# Substitutions in a nanobody against a bacterial nucleotidyl transferase domain protein

The target was a bacterial polymerase nucleotidyl transferase domain-containing protein: MKKELAEKLKKINISMKKHGFIIEGFFGSHARGDAKKTSDLDLLYSINNVFLSQNKGFAYFQKLEEIKSILSKKLKKEIDLAPKNNLSKTGEKYILSEVIYV

The starting nanobody was: QVQLQESGGGLVQAGGSLRLSCATSTHLSNILMIAWFRQAPGKEREFVAVLNLQTGSTDYANSVKNRFTISRDNAKNTVYLQMNSLKPEDTAVYYCAAATGTYRDGFVFEKINWGQGTQVTVSS

This is the structural model for those sequences.
């Protein structure tokens, strides 16, 4: 289950790199092993300078919503996105302690 | 699910002013950014203004800069668009949009919520 999800995310990640978007891993209930059928999939992501230069201000979130839609269709789950490089110190402690990197 | 309701649209003469309101169903502290967009008949929806509710920073489309001002009232859970020196080309349906998420121990984007829009008509 977790291993199958990680392999699936690795494959998807190949196609995501052209957007300047990288799936770093997953966390939350799917990483802990207590996810239910209706649980959201929590993904940790990073972006590069191409993404940032092309998606400023509110367009940043419009592009993330487009990516969420693509990922939701491929994974058949609701997707939540957390940025790796903009976590608080507390967020780094809790999210990075449970993340399964892909 | 965050609900957004625009109000304050109407008919106004060129050179006049209107203030649009975007009332939210949640505290503004739970919203990452609110933006205004507009769509004229036969045209694509275009960006007007954005307020980063976490930092207070703002940005505007060049066509409205120095005429429009985005602001907030936290007590009323409302974001405003003050539109001054209105021109006939400002005629459009105006939409507010909110990027929402959880900000406790990190920044987690959830979705964009859109209002139904409010009509602004500027007569020459």

The starting site centred on a helical stretch of the target. Target Phe58 lay among binder Met33, Ala35, Phe37, Val50, Ala97, Ala99 and Ile112, while target Phe61 met residues from CDR1 and CDR3. Numbering is sequential along each chain, with no antibody scheme applied.

All structures and effects on binding described here came from computation, not experiment. Each round altered the best design so far, the incumbent, and was compared with it.

## Round 1: p.Ala98Gly + p.Phe107Asp + p.Ile112Leu

This variant's predicted interaction lost much strength against the incumbent. It could not be placed reliably on the target. Binder Phe107 had touched target Phe61, Ile112 had lain against target Phe58, Phe61, Gln62 and Glu65, and Ala98 had grazed target Phe58. A carboxylate replacing a ring may have suited that greasy surface poorly.

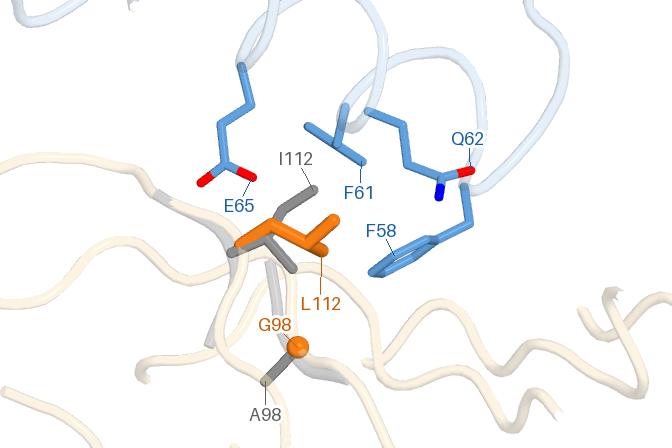
Binder p.Ile112Leu and p.Ala98Gly laid onto the earlier pose near target Phe58, Phe61, Gln62 and Glu65, with old side chains gray, new ones orange and target residues blue. The close-ups each come from a single predicted structure, whose polar contacts are dashed; the text follows the consensus of the predictions, so the two can differ.

## Round 2: p.Ala98Pro + p.Phe107Tyr + p.Phe109Ile

Given these substitutions, the model expected greatly diminished binding. No dependable complex emerged. Both binder phenylalanines had contacted target Phe61, and Phe109 had also reached target Leu64 and Glu65. Reshaping those contacts could have been costly, as could a proline constraining the base of CDR3.

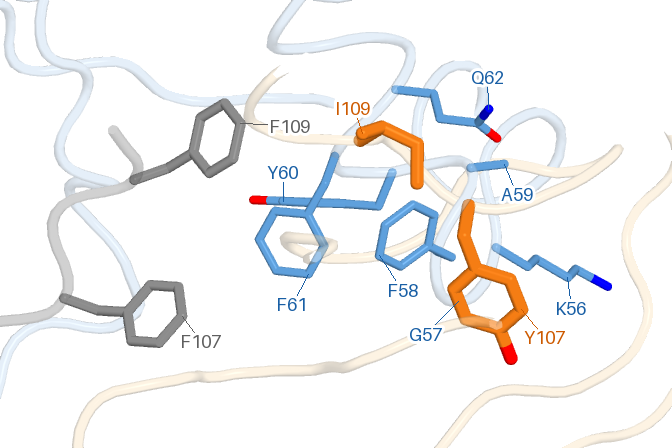
Binder p.Phe109Ile and p.Phe107Tyr laid onto the earlier pose near target Phe58, Tyr60 and Phe61.

## Round 3: p.Ala99Val + p.Phe109Asn + p.Ile112Lys

In the prediction, this variant performed far worse than the incumbent. Its position on the target was uncertain. All three original binder residues had touched target Phe61, and Ala99 and Ile112 also met target Phe58. Asparagine and lysine probably offered those rings too little nonpolar surface.

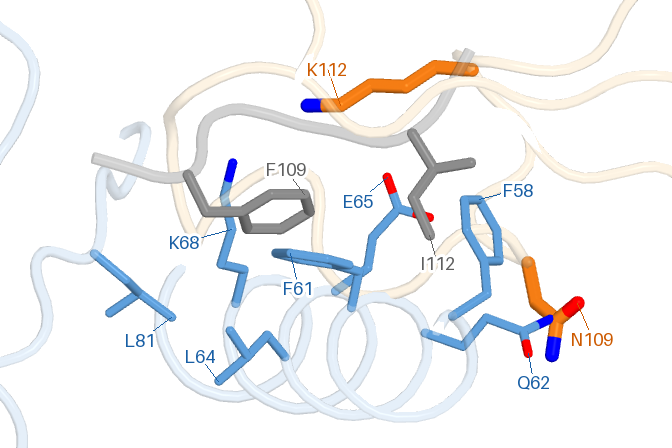
Binder p.Phe109Asn and p.Ile112Lys laid onto the earlier pose near target Phe58, Phe61, Leu64 and Glu65.

## Round 4: p.Met33Leu + p.Val108Met + p.Ile112Asp

With these substitutions installed, the nanobody was predicted to be a much inferior binder. The model found no convincing arrangement. Binder Met33 had covered target Gly57, Phe58 and Phe61, whereas Val108 had only brushed target Leu81 and Ala82. Aspartate at 112 was a plausible liability, bringing negative charge toward the aromatic rings and target Glu65.

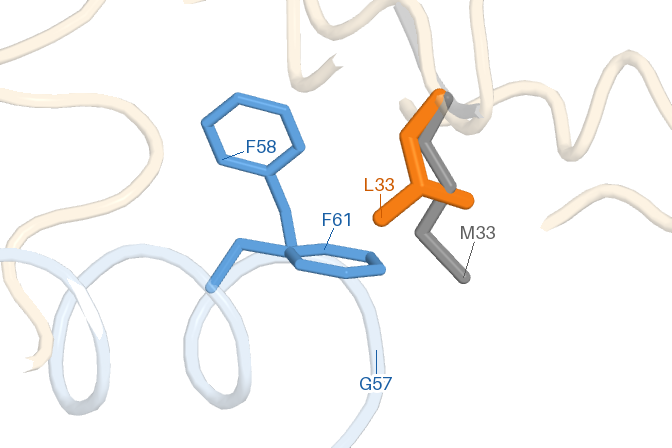
Binder p.Met33Leu laid onto the earlier pose beside target Gly57, Phe58 and Phe61.

## Round 5: p.Ala99Ser + p.Gly106Ser + p.Ile112Leu

The modelled interaction was far weaker than the incumbent's. Despite the conservative chemistry, no reliable pose remained. Binder Ala99 and Ile112 had shared target Phe58 and Phe61, and Gly106 had skimmed target Leu87, Ser88 and Gly91. A close fit around the rings, or a need for glycine in the loop, might explain the sensitivity.

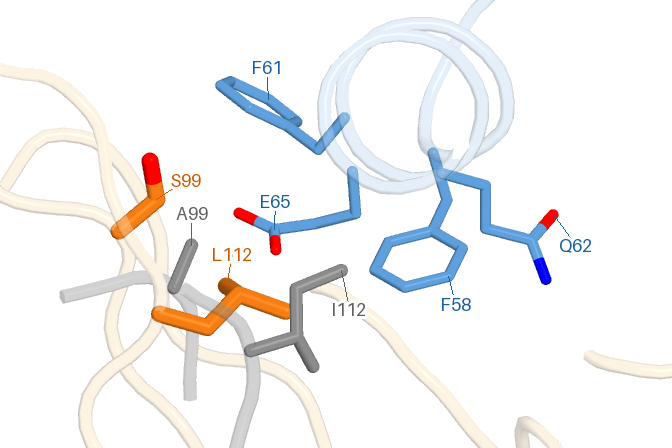
Binder p.Ile112Leu and p.Ala99Ser with target Phe58, Phe61, Gln62 and Glu65.

## Round 6: p.Met33Gln + p.Gly101Ala + p.Val108Met

Here the model expected improved binding, and the variant became the incumbent. Binder Gln33 kept methionine's contacts with target Phe58 and Phe61, and its amide added a hydrogen bond to the Phe58 backbone. The longer Met108 settled against target Pro83 and Asn86. Position 101 made no lasting target contact before or after.

Elsewhere in CDR3, binder Arg104 gained a salt bridge to target Asp80, Phe109 reached target Leu81, and Phe107 now lay among target Phe27, Leu44, Ala82, Leu87 and Ile95. The gain may therefore have reflected a reseated loop, and no single substitution could be credited.

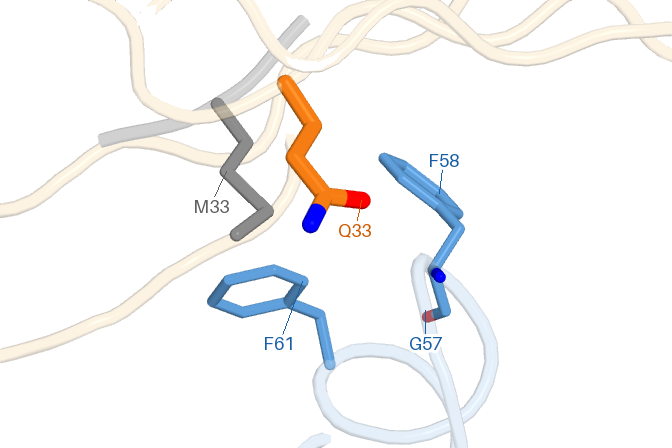
Binder p.Met33Gln with target Gly57, Phe58 and Phe61.

## Round 7: p.Gln33Tyr + p.Phe107Val + p.Ile112Tyr

Against the target, this variant was computed to perform far worse than the incumbent. It had no trustworthy pose. Valine was probably too small for the hydrophobic pocket that binder Phe107 had occupied, while tyrosines replacing Gln33 and Ile112 may have crowded target Phe58 and Phe61.

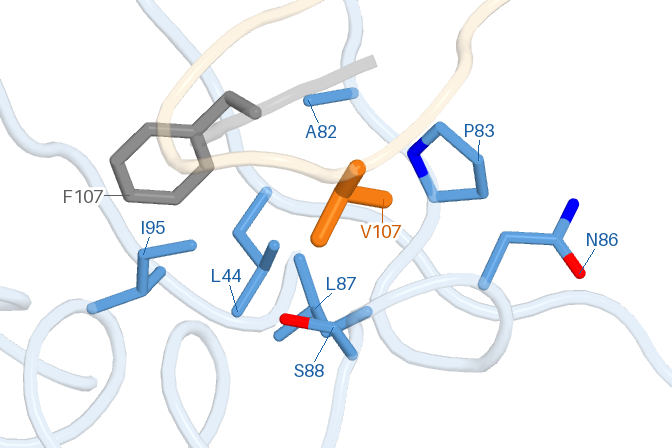
Binder p.Phe107Val laid onto the earlier pose near target Leu44, Ala82, Leu87 and Ile95.

## Round 8: p.Gln54Thr + p.Glu110Tyr + p.Lys111Ser

With these substitutions, the nanobody was predicted to be a far superior binder, and it took over as incumbent. Binder Glu110 had hydrogen-bonded to target Tyr45 and touched target Phe61. Tyr110 instead rested against target Tyr60, Phe61 and Leu64 and hydrogen-bonded to target Asn86. A ring with a polar tip seemed well suited to that mixed surface.

Binder position 54 still had no persistent target contact, and 111 still only grazed target Glu65. Tyrosine was thus the likeliest contributor, although it was not tested alone.

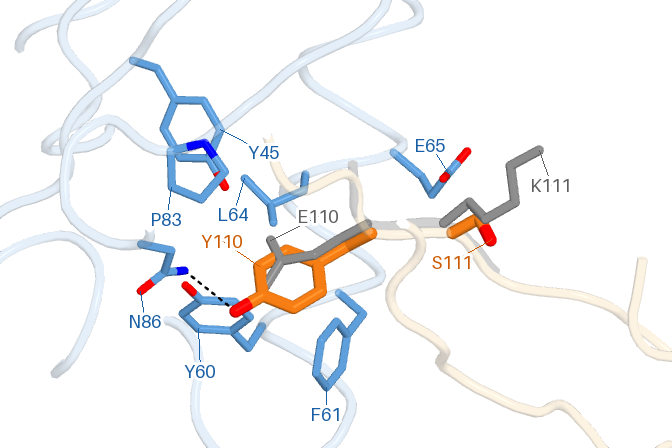
Binder p.Glu110Tyr and p.Lys111Ser with target Tyr45, Tyr60, Phe61, Leu64, Glu65 and Asn86.

## Round 9: p.Gln33Met + p.Ile34Val + p.Met108Pro

The predicted interaction lost strength against the incumbent. Binder Met33 retained the aromatic contacts but lacked the hydrogen bond to target Phe58, and position 34 stayed out of the interface. Pro108 kept target Pro83 but lost Asn86. Binder Phe109 also left target Phe27, and Tyr110 left target Tyr60 and Leu64, suggesting that proline had disturbed its neighbours.

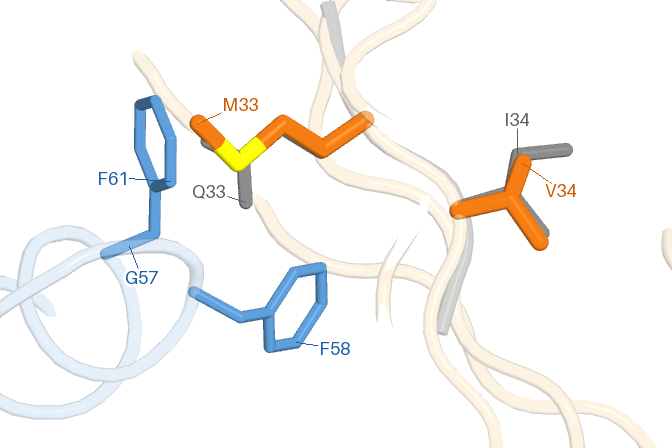
Binder p.Gln33Met and p.Ile34Val with target Gly57, Phe58 and Phe61.

## Round 10: p.Leu32Tyr + p.Arg104Leu + p.Ile112Ala

Given these changes, the model expected sharply diminished binding. It could not settle on a complex. Binder Arg104 had formed salt bridges with target Asp42 and Asp80, which leucine cannot do. Alanine offered less surface than Ile112 to the target helix, and tyrosine added bulk where Leu32 had met target Phe61.

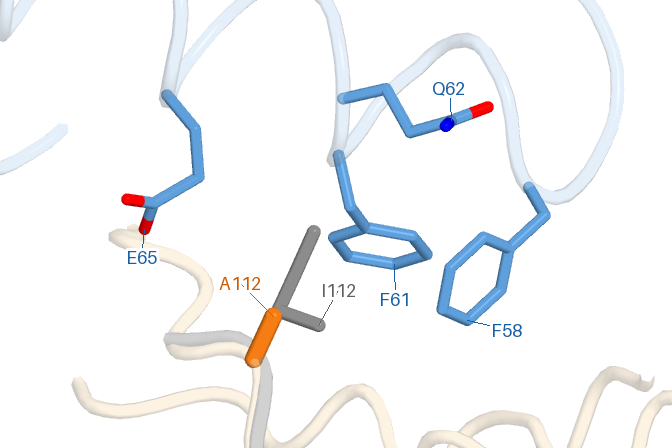
Binder p.Ile112Ala laid onto the earlier pose near target Phe58, Phe61, Gln62 and Glu65.

## Round 11: p.Leu32Phe + p.Gln33Trp + p.Tyr110Ser

This variant fared far worse than the incumbent in the prediction. No credible pose was found. All three original binder residues had bordered target Phe61. Large rings at 32 and 33 may have overfilled that space, while serine was presumably too short to cover target Tyr60 and Leu64 as Tyr110 had.

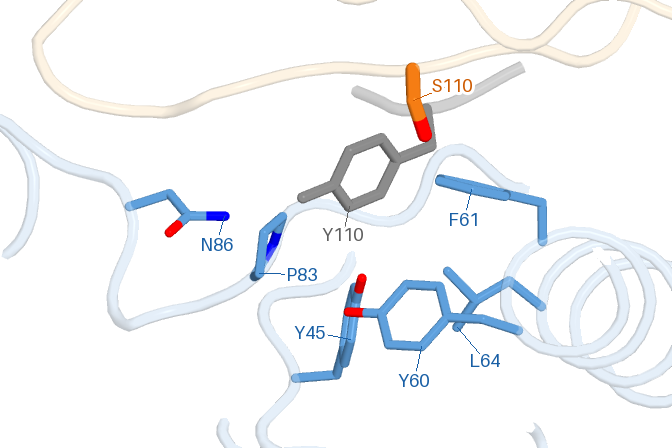
Binder p.Tyr110Ser laid onto the earlier pose near target Tyr60, Phe61, Leu64 and Asn86.

## Round 12: p.Ala97Val + p.Arg104Gly + p.Met108Pro

So altered, the nanobody was predicted to be a much poorer binder. The pose shifted, although binder Val97 still touched target Phe58 as alanine had. Gly104 gave up the salt bridges to target Asp42 and Asp80, Pro108 held only target Pro83, and Phe109 came away from target Phe27, Leu81 and Ala82. CDR3 appeared to have lost both electrostatic and hydrophobic support.

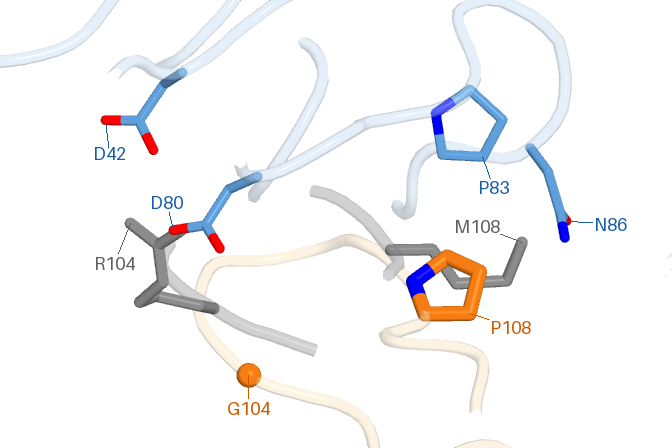
Binder p.Met108Pro and p.Arg104Gly with target Asp42, Asp80, Pro83 and Asn86.

## Round 13: p.Leu32Pro + p.Phe107Leu + p.Ile112Val

The computed interaction fell far short of the incumbent's. Its geometry could not be established with confidence. Binder Leu32 and Ile112 had flanked target Phe61, and Phe107 had occupied the pocket around target Leu44 and Ile95. All three replacements were nonpolar but smaller, so hydrophobicity without the matching shape was apparently insufficient.

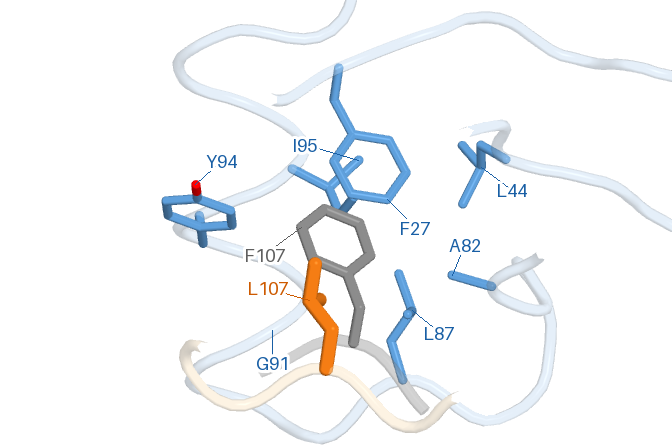
Binder p.Phe107Leu with target Phe27, Leu44, Ala82, Leu87 and Ile95.

## Round 14: p.Gln33Met + p.Met108Val + p.Ser111Lys

The model expected essentially unaltered binding, and the incumbent stayed. Binder Met33 lay against target Gly57, Phe58 and Phe61 without the hydrogen bond. Val108 made only glancing contacts around target Pro83 and Asn86, Lys111 brushed target Glu65 as serine had, and Tyr110 gained target Pro83.

Two substitutions from round 6 had thus been reversed at no clear cost, so neither Gln33 nor Met108 was indispensable in this background. The comparison also made proline a likelier cause of the loss in round 9 than Met33.

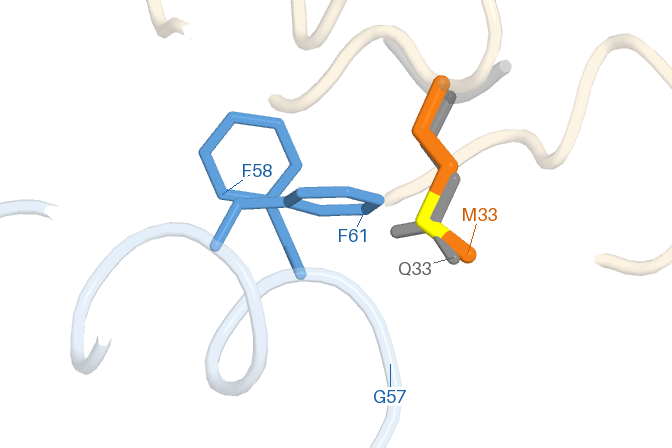
Binder p.Gln33Met with target Gly57, Phe58 and Phe61.

## Round 15: p.Gln33Val + p.Asp105Phe + p.Met108Phe

This variant's predicted performance was far below the incumbent's. Binder Val33 kept the aromatic contacts without the hydrogen bond. Phe105 met target Thr90 and Tyr94, where aspartate had only grazed Ile95, while Phe108 had a looser hold than methionine on target Pro83 and Asn86.

The binder backbone gained hydrogen bonds from Gly106 to target Ser88 and from Ile112 to target Glu65. However, binder Arg104 lost target Asp42, and Phe109 lost target Phe27 and Leu81. The new contacts seemed a poor exchange for these.

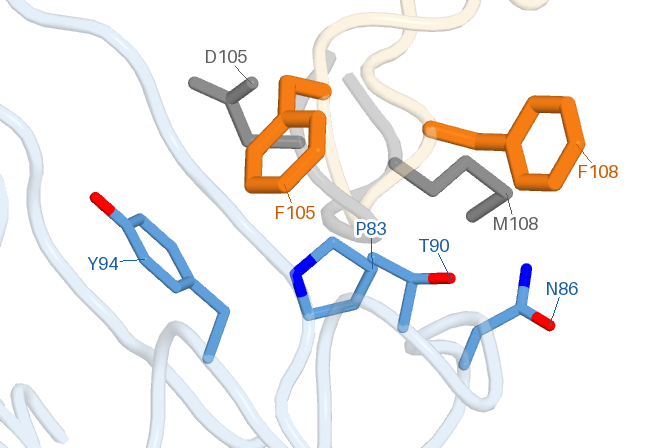
Binder p.Met108Phe and p.Asp105Phe with target Pro83, Asn86, Thr90 and Tyr94.

## Round 16: p.Gln33Leu + p.Ala97Asn + p.Ser111Asn

With these substitutions in place, the model predicted a far inferior binder. No reliable placement emerged. Binder Gln33 and Ala97 had both adjoined target Phe58, while Ser111 had scarcely met target Glu65. A larger, polar residue at 97 or a branched one at 33 may have fitted badly around the ring.

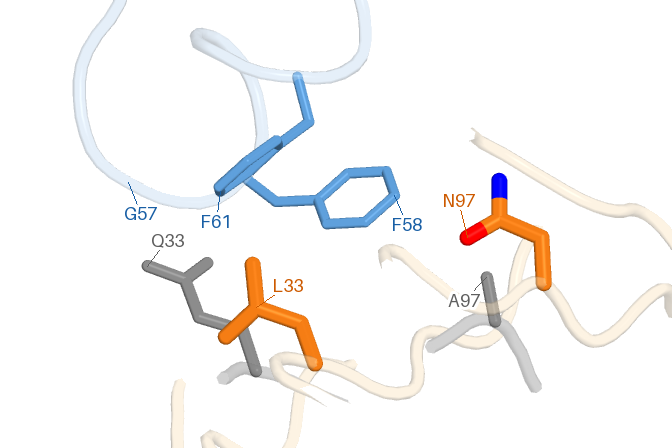
Binder p.Gln33Leu and p.Ala97Asn with target Gly57, Phe58 and Phe61.

## Round 17: p.Leu32Ile + p.Ala97Ser + p.Tyr110Lys

The interaction was predicted to be much weaker than the incumbent's. The pose was again unresolved. Lysine lacked the ring that binder Tyr110 had set against target Tyr60, Phe61 and Leu64. Subtler changes to Leu32 beside target Phe61 and Ala97 beside target Phe58 may have compounded this.

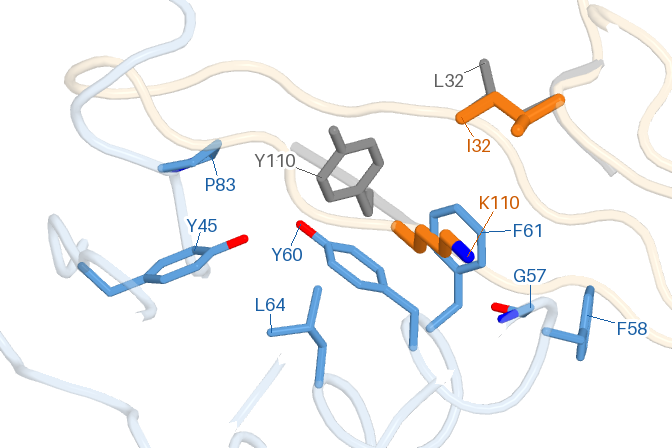
Binder p.Tyr110Lys and p.Leu32Ile laid onto the earlier pose near target Phe58, Tyr60, Phe61 and Leu64.

## Round 18: p.Arg104Phe + p.Gly106Tyr + p.Met108Leu

Given this set, the model expected greatly reduced binding. Binder Phe104 found no stable contact to replace the salt bridges, and Leu108 kept target Pro83 but not Asn86. Tyr106 reached target Thr90 and Gly91, where glycine had skimmed Leu87 and Ile95. Binder Tyr103 gained target Ser88, and the Ile112 backbone bonded to target Glu65, but Phe109 lost target Phe27, Leu81 and Ala82. As in round 15, peripheral gains apparently failed to offset central losses.

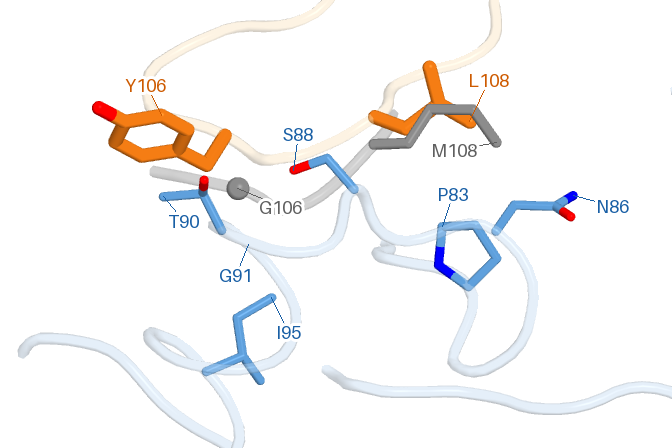
Binder p.Met108Leu and p.Gly106Tyr with target Pro83, Asn86, Thr90 and Gly91.

## The final design

The best design was the round 8 variant, carrying p.Met33Gln + p.Gln54Thr + p.Gly101Ala + p.Val108Met + p.Glu110Tyr + p.Lys111Ser. It had a confidently modelled interface and was predicted to bind far better than the start.

Its sequence was: QVQLQESGGGLVQAGGSLRLSCATSTHLSNILQIAWFRQAPGKEREFVAVLNLTTGSTDYANSVKNRFTISRDNAKNTVYLQMNSLKPEDTAVYYCAAATATYRDGFMFYSINWGQGTQVTVSS

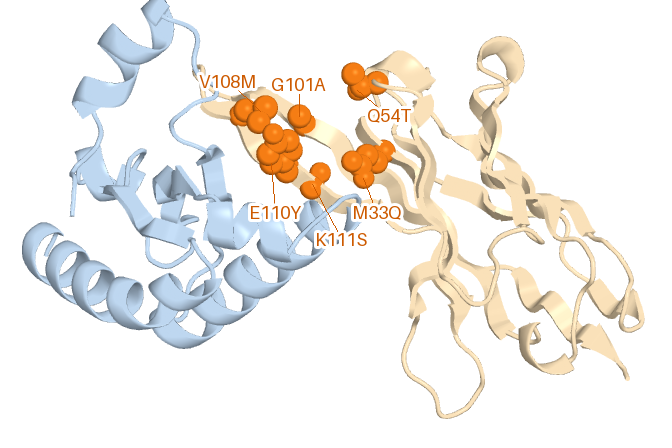
The final complex, with the target pale blue, the binder pale orange and side chains that differ from the start as orange spheres.

## What this target wants

The predictions favored a snug, largely nonpolar enclosure for target Phe58 and Phe61, built from binder Leu32, Phe37, Val50, Ile112 and small alanines at 35, 97 and 99. Glutamine or methionine served at 33. Every variant that replaced Leu32 or Ile112 lost its reliable pose, though always alongside other substitutions.

In CDR3, they favored Phe107 in the pocket of target Phe27, Leu44, Ala82, Leu87 and Ile95, and Phe109 against target Phe27, Leu81 and Ala82. Tyr110 suited the surface of target Tyr60, Phe61, Leu64 and Asn86, and Arg104 supplied positive charge for target Asp42 and Asp80. Methionine or valine was accommodated at 108, and serine or lysine at 111.

The predictions argued against crowding the target's two central phenylalanines or putting charge at binder 112. They also disfavored shrinking the CDR3 aromatics, removing Arg104, placing proline at 108, and adding rings at 105 or 106 at the expense of Phe109's contacts. Since substitutions always came in groups, these preferences remained inferences.